# Editing a minibinder against a Nocardioides polyketide cyclase / dehydrase and lipid transport protein

Target sequence, possibly one domain of the full protein: MRPTLRWRRERPDLQVHPGEQVLAWAVDATGEVVGGTRDALYVPAADDARIPWEEVEAADWDLDTSTLTVREVGSWGLTRPQHRITIAEPGRLLELVRERVTASIVLQRHVAVTGRRGVRVIARRAPRGRADIAWFFEYDEGIDPEDSSVRASAEAALAAAKSEVQPG

Starting binder, 84 residues: MSDVEKLREFVEKHKGELDYSPLPPDENGEKRYLVFAGNEEVEVTVKSIKVEKKGNRVEVTFTFEEDGRSVSFVSPASYTKKVD

Structure prediction before any mutation:
């Protein structure tokens, strides 16, 4: 019967996936633990309490309110998943979040489809290198992802962007 | 002031356009949400939530235990799609 008492005494009350180790953590204003590993941010209110770093669209710290806002990549036209977390003593957690979110964006490229509006192709790096790149489309307001010309432009931009992340 | 009344005032103040964030449920399993605009926020406990797509935005409806009273507001939707 393992885990041992050692992990409970020396670690926050946070269960992480096998092979992950908590690198930084803090307790939020409600008493819940928020923590980060190499692979993911653990947020109690998130699905499975876990957001892979490549699926963190943005994170922002408001110094005046001591609030971390984390926005997840969602699905077009559905709820934008986001978390507003008040943390009085963030410790090293903010540095970890900033490092991982900033480092995750490998490339982004916008392609116009109608006037200046179109689609942006975004490559986000998972922690384990190029093979773990997650690709996203971001559609400007008024753009229909199911429109054939939008789809064609998005796929062409995706193909071009993928060729750019290959080493020469 | 009740949660429904607080939220109705907040919705009117911000012209029906707000964001929200889930909070961990309470010890009784009741759903909790932070509803916010900028640095202003209210926390509510609700019986249920309904979300309906409205183009590139969503309409969020919270239903409260108080006689099934409901409050609705519009919130941003995602315009991002993960590529398989």
């Amino acid at each position: 019967m393992r885990p041992t008492l050692r992990w409970r005494r020396e670690r926050p009350d946070l269960q992480v996936h096998p092979g992950e180790q908590v690198l930084a953590w803090a307790v939020d204003a409600t008493g819940e633990v928020v923590g980060g590993t190499r692979d993911a941010l653990y947020v109690p209110a998130a699905d499975d309490a876990r957001i892979p770093w490549e699926e963190v669209e943005a994170a922002d710290w408001d110094l005046d309110t001591s609030t971390l806002t984390v926005r997840e990549v969602g699905s077009w036209g559905l709820t934008r998943p986001q978390h507003r977390i008040t943390i009085a003593e963030p410790g090293r957690l903010l540095e970890l979040v900033r490092e991982r979110v900033t480092a995750s964006i490998v490339l982004q490229r916008h392609v116009a489809v109608t006037g200046r509006r179109g689609v942006r192709v975004i490559a986000r790096r998972a922690p384990r290198g190029r093979a773990d790149i997650a690709w996203f489309f971001e559609y400007d307001e008024g753009i229909d992802p199911e429109d054939s010309s939008v789809r064609a432009s998005a796929e062409a931009a995706l193909a071009a962007a993928k060729s750019e992340v290959q080493p020469g | 002031m009740s949660d429904v009344e607080k939220l109705r005032e907040f919705v009117e103040k911000h012209k029906g356009e707000l964001d929200y964030s889930p909070l961990p449920p309470d010890e009784n399993g009741e759903k909790r949400y932070l509803v916010f605009a900028g640095n202003e926020e209210v926390e509510v406990t609700v019986k249920s939530i309904k979300v309906e797509k409205k183009g590139n935005r969503v309409e969020v409806t919270f239903t409260f235990e108080e006689d099934g009273r409901s409050v609705s507001f519009v919130s941003p939707a995602s315009y991002t799609k993960k590529v398989d």

The site on this Nocardioides protein has three parts. The target's loop from G74 to R80 lies in the middle, touched by binder residues 76 to 80 and several strand side chains. The binder's C-terminal segment pairs, backbone to backbone, with the target's W135 to Y139 strand. The binder's first two strands meet target Q82, H83 and R84.

All structures and outcomes here come from computation, and none from measurement. Each variant is compared with the parent sequence, meaning the best design up to that point. Edits always refer to the binder.

## K81H

The complex with the K81H binder is likely much tighter than with the parent sequence. In the binder's sixth strand, K81 offers only backbone hydrogen bonding to target F137. Histidine keeps that, packs against target S75, F137 and Y139, and hydrogen bonds to Y139. A compact ring with polar nitrogens seems to suit this aromatic patch better than a flexible lysine. Among other shifts, binder E41 gains a salt bridge to target R84. K81H is carried forward.

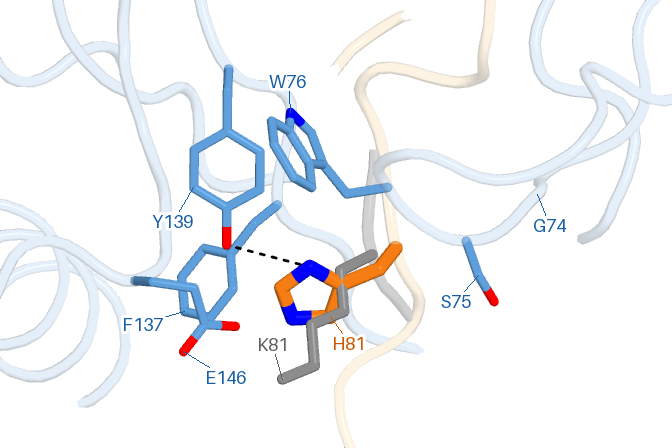
K81H beside target S75, F137 and Y139, with the old side chain gray, the new one orange and target residues blue. In every panel, a dashed line is a polar contact in that particular model; the text goes by what most predictions agree on, which may be fewer bonds.

## L23E

Bearing L23E, the binder is predicted to bind much less strongly. L23 is a loop residue that only grazes target A45, and the variant cannot be placed reliably on the target. So slight a contact does not explain the loss, though a charge may be unwelcome between binder P22 and P24, which both sit at the interface.

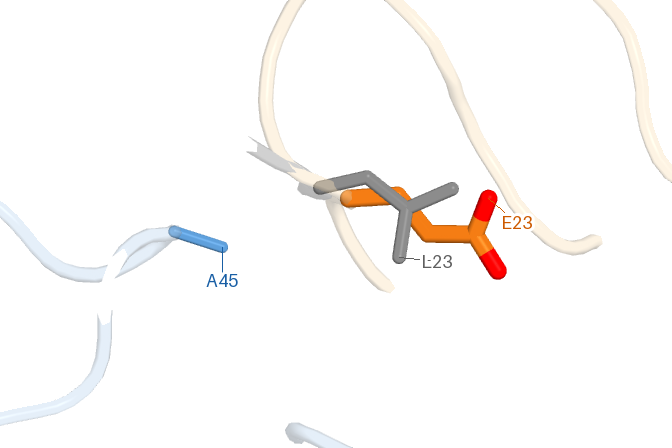
L23E shown with target A45.

## L34E + F36Q

The computed effect of L34E + F36Q is strongly unfavorable for binding. Both second-strand residues originally lie against target R84. Q36 still does, but E34 hardly reaches it and forms no salt bridge, while binder D19 loses its hydrogen bond to target Q82. The arginine may prefer a hydrophobic surface here, although the two edits cannot be separated.

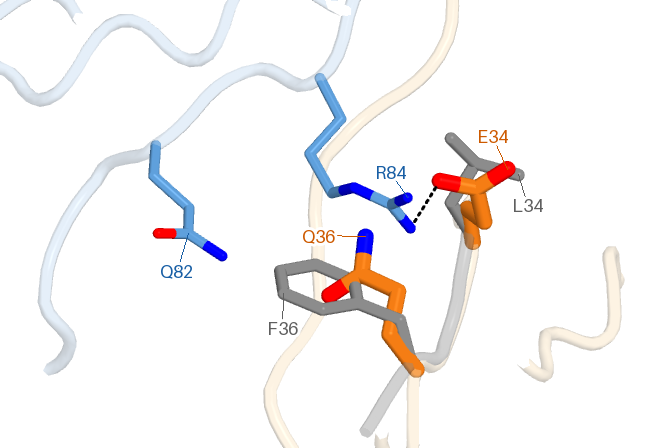
L34E and F36Q with target Q82 and R84.

## T80I

The predicted outcome of T80I is a large loss of binding. In the parent sequence, this sixth-strand threonine hydrogen bonds to target E57, packs against target F137 and E138, and pairs its backbone with target W76. The variant has no dependable pose. Isoleucine keeps the branched shape but adds bulk and removes the hydroxyl, probably a poor trade beside acidic residues.

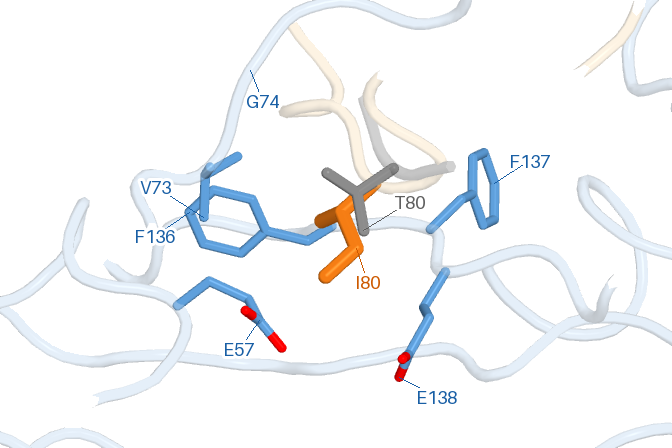
T80I among target E57, F137 and E138.

## L23I + S78Q

With L23I + S78Q, the binder is expected to hold the target far less firmly. L23 merely brushes target A45, whereas loop residue S78 sits against target G74 and makes backbone hydrogen bonds to target G77 and L78. Glutamine might crowd that close approach, but there is no trustworthy model of the complex, and L23I may contribute.

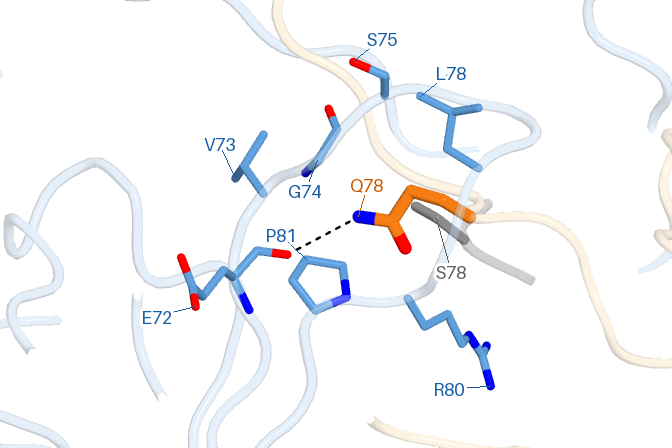
S78Q near target G74, L78 and R80.

## Y20R + K53Q

The Y20R + K53Q complex is likely much looser than that of the parent sequence. Y20, in the first strand, packs against and hydrogen bonds to target T79. K53, in the third, lies on target W76 and G77. Both edits thus alter supports for the central loop, and without a reliable pose neither can be singled out.

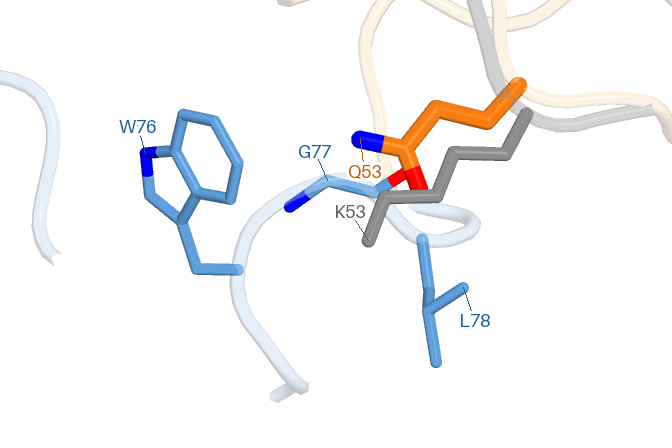
K53Q with target W76, G77 and L78, the variant laid onto the earlier design's pose.

## D19G

Bearing D19G, the binder is modelled as binding far more weakly. D19, in the first strand, makes a salt bridge to target R80 and a hydrogen bond to target Q82. Glycine has no side chain for either job and may also loosen the strand, which could be why no convincing arrangement emerges.

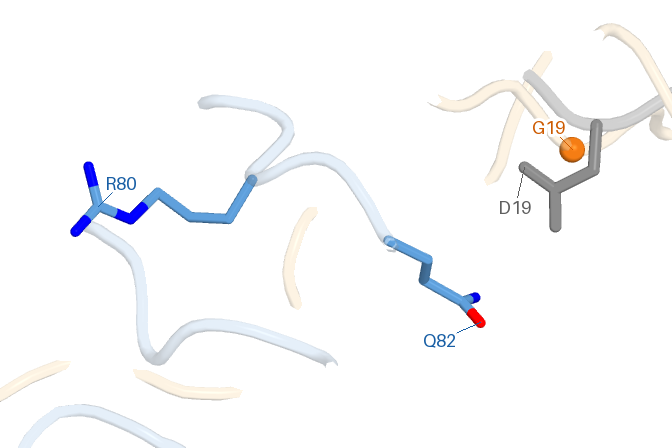
D19G beside target R80 and Q82.

## P24M + N39R

P24M + N39R has a strongly unfavorable predicted effect. Both are loop positions, with P24 resting on target E32 and P44, and N39 on target T65. The variant's placement is uncertain. Losing proline's rigidity could matter, as could bringing a positive charge near target R84.

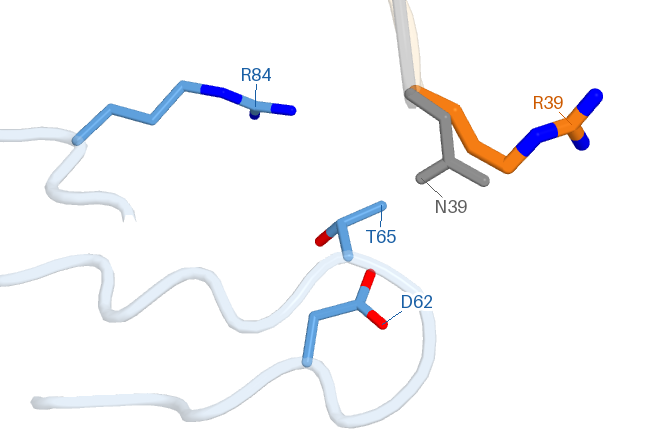
N39R with target D62, T65 and R84, the variant overlaid on the earlier design's pose.

## A77S + S78R

The expected outcome of A77S + S78R is a large drop in binding. A77 touches target G77, and the S78 backbone bonds to the same target loop. The new contacts cannot be read with confidence. A longer side chain at 78 again accompanies a loss, suggesting limited room, though neither variant changes that position alone.

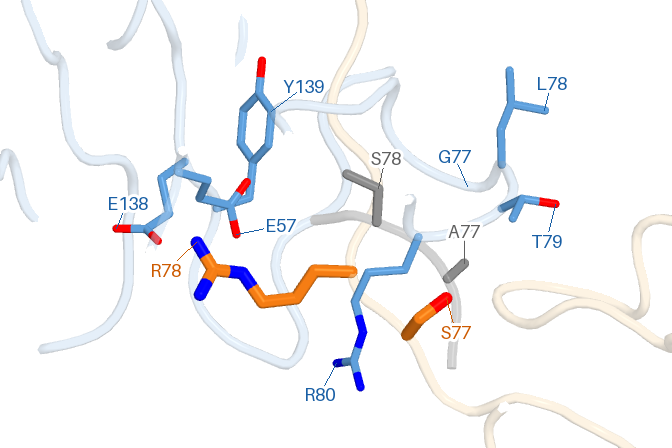
A77S and S78R near target G77, L78 and R80, the variant laid onto the earlier design's pose.

## A77Y + Y79L

With A77Y + Y79L, the binder is predicted to grip the target much less firmly. A77 sits on target G77, while Y79, in the same binder loop, packs against target E138 and pairs its backbone with target Y139. No reliable pose is found. Moving aromatic bulk from 79 to 77 may disturb the stretch that bridges the target's loop and strand.

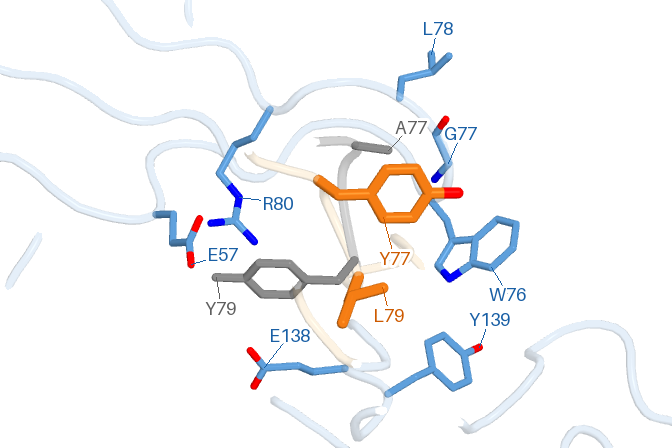
A77Y and Y79L with target W76, G77, E138 and Y139.

## Y20L + V51Q

The complex formed with Y20L + V51Q is likely tighter than with the parent sequence. L20 gives up the tyrosine's hydrogen bond to target T79 but still packs there. In the third strand, V51 scarcely reaches that threonine, whereas Q51 packs against it and hydrogen bonds to its side chain and backbone. Glutamine plausibly takes over the polar role, although neither edit is tested alone. Both are carried forward alongside K81H.

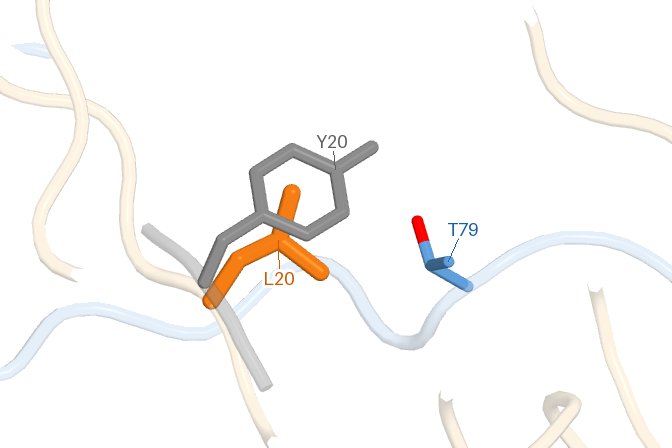
Y20L beside target T79.

## K53R + S75A

Bearing K53R + S75A, the binder is expected to bind less strongly. R53 covers target W76 and G77 as lysine does, and position 75, in the fifth strand, stays at the fringe of target T79. These contacts do not explain the loss. Elsewhere, binder S21 loses its packing on target H83, and binder N39 on target T65.

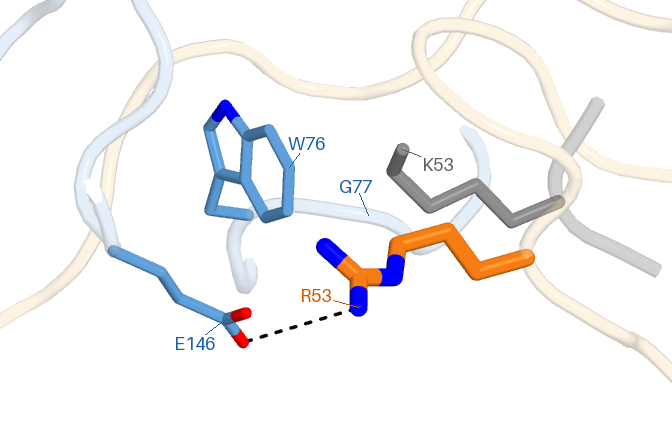
K53R with target W76, G77 and E146.

## L20F + V83K

The modelled effect of L20F + V83K is strongly unfavorable. F20 keeps the packing on target T79. Near the binder's C terminus, K83 gains a salt bridge to target E155 and reaches target L158, but loses valine's contact with target F136. The bridge from binder E41 to target R84 also goes. Lysine may fit this aromatic surface poorly despite its new charge pair, though L20F could share the blame.

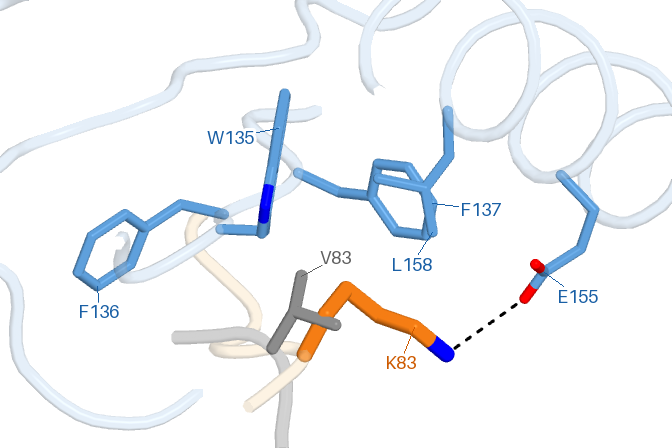
V83K among target W135, F136, F137, E155 and L158.

## L20K + V83T

The predicted outcome of L20K + V83T is no real change in binding. K20 still packs against target T79 and adds a hydrogen bond to it. T83, shaped much like valine, retains target W135, F136 and F137 and adds a hydrogen bond to the W135 backbone. Losses elsewhere, including binder T80's backbone bond to target W76, may offset these gains. The parent sequence stays.

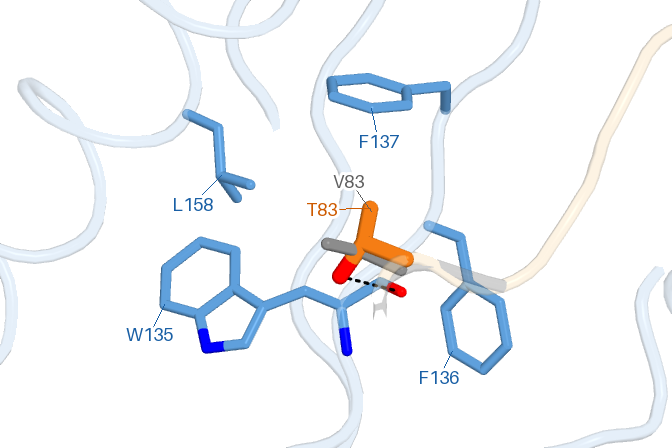
V83T with target W135, F136, F137 and L158.

## N56A + S75G

With N56A + S75G, the binder is computed to hold the target less firmly. Loop residue N56 only skims target E141, and alanine makes no lasting contact. G75, like serine, hardly meets target T79. Such marginal contacts explain little, but glycine may destabilize the fifth strand. As in the variant containing S75A, binder N39 comes off target T65.

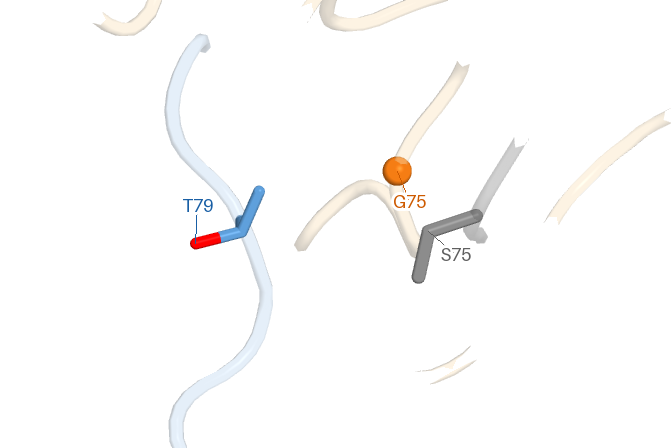
S75G shown with target T79.

## N39L + V83L

The N39L + V83L complex is likely far looser than that of the parent sequence. L39 loses asparagine's contact with target T65, and binder L34 and E41 both let go of target R84. L83 keeps valine's aromatic partners and adds target L158. The lost contacts point toward N39L, but that remains an inference.

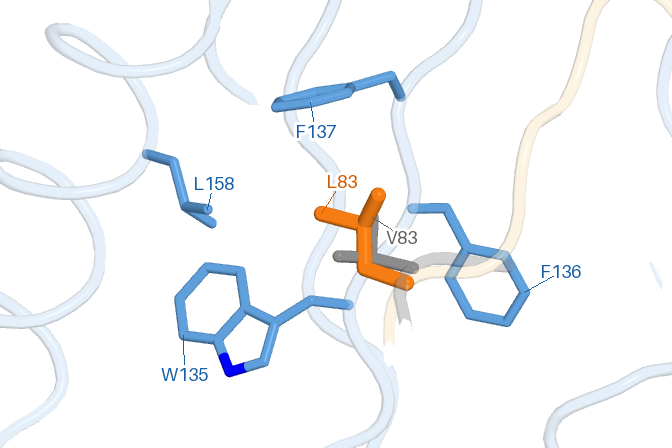
V83L against target W135, F136, F137 and L158.

## V74F + A77L

Bearing V74F + A77L, the binder is predicted to bind more strongly. Position 74, in the fifth strand, has no persistent target contact before or after. A77 by now only grazes the target's loop, whereas L77 packs against target W76 and G77. Binder Y79 also gains target W76 and E141, and binder N56 hydrogen bonds to that glutamate. Better hydrophobic cover for the tryptophan is a plausible cause, though F74 may help indirectly. Both edits are carried forward.

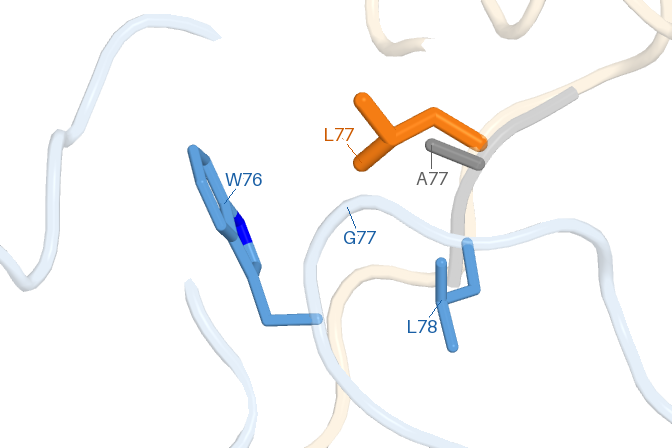
A77L beside target W76, G77 and L78.

## N39Q

The expected effect of N39Q is about neutral for binding. Glutamine rests on target T65 just as asparagine does, so this binder loop seems to accept a slightly longer amide without profiting from it. The edit is not kept.

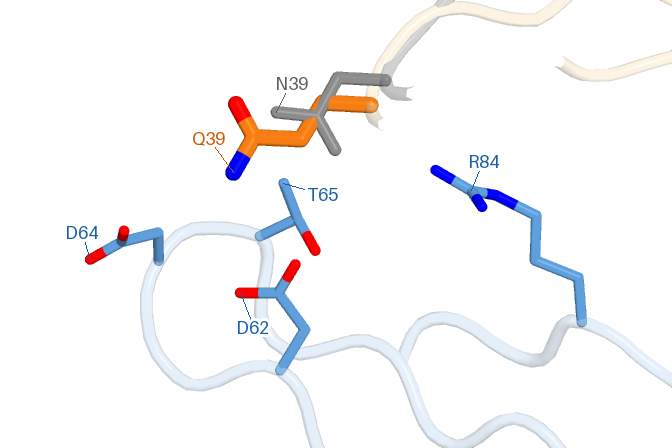
N39Q with target D62, D64, T65 and R84.

## The resulting design

The best design is Y20L + V51Q + V74F + A77L + K81H. It is predicted to bind far better than the starting binder, and its interface is modelled with confidence.

Final sequence: MSDVEKLREFVEKHKGELDLSPLPPDENGEKRYLVFAGNEEVEVTVKSIKQEKKGNRVEVTFTFEEDGRSVSFFSPLSYTHKVD

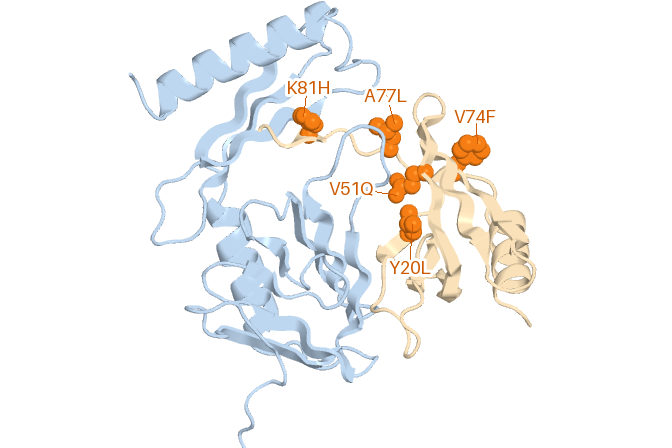
The whole final complex, with the target pale blue, the binder pale orange and side chains that differ from the start as orange spheres.

## What this target wants from a binder

The predictions favor a binder whose residues 78 to 83 bond through their backbone to the target's central loop and W135 to Y139 strand. The clearest side-chain evidence comes from single edits: histidine at 81 against target F137 and Y139, threonine at 80 near acidic residues, and aspartate at 19 facing target R80 and Q82.

Paired edits give softer guidance. Around target W76 and T79, the models favor leucine at 77, a hydrogen-bonding glutamine at 51 and a packing residue such as leucine at 20. Near target R84 and T65, they favor hydrophobic residues at 34 and 36, glutamate at 41 and an amide at 39. Position 83 appears to suit a small branched side chain, valine or threonine.

The predictions argue against glutamate at 23 and, less directly, against long side chains at 78 or replacing binder P24, K53, S75 or Y79. They also give no reason to trade hydrophobic packing for a charge simply because an opposite charge lies nearby on the target.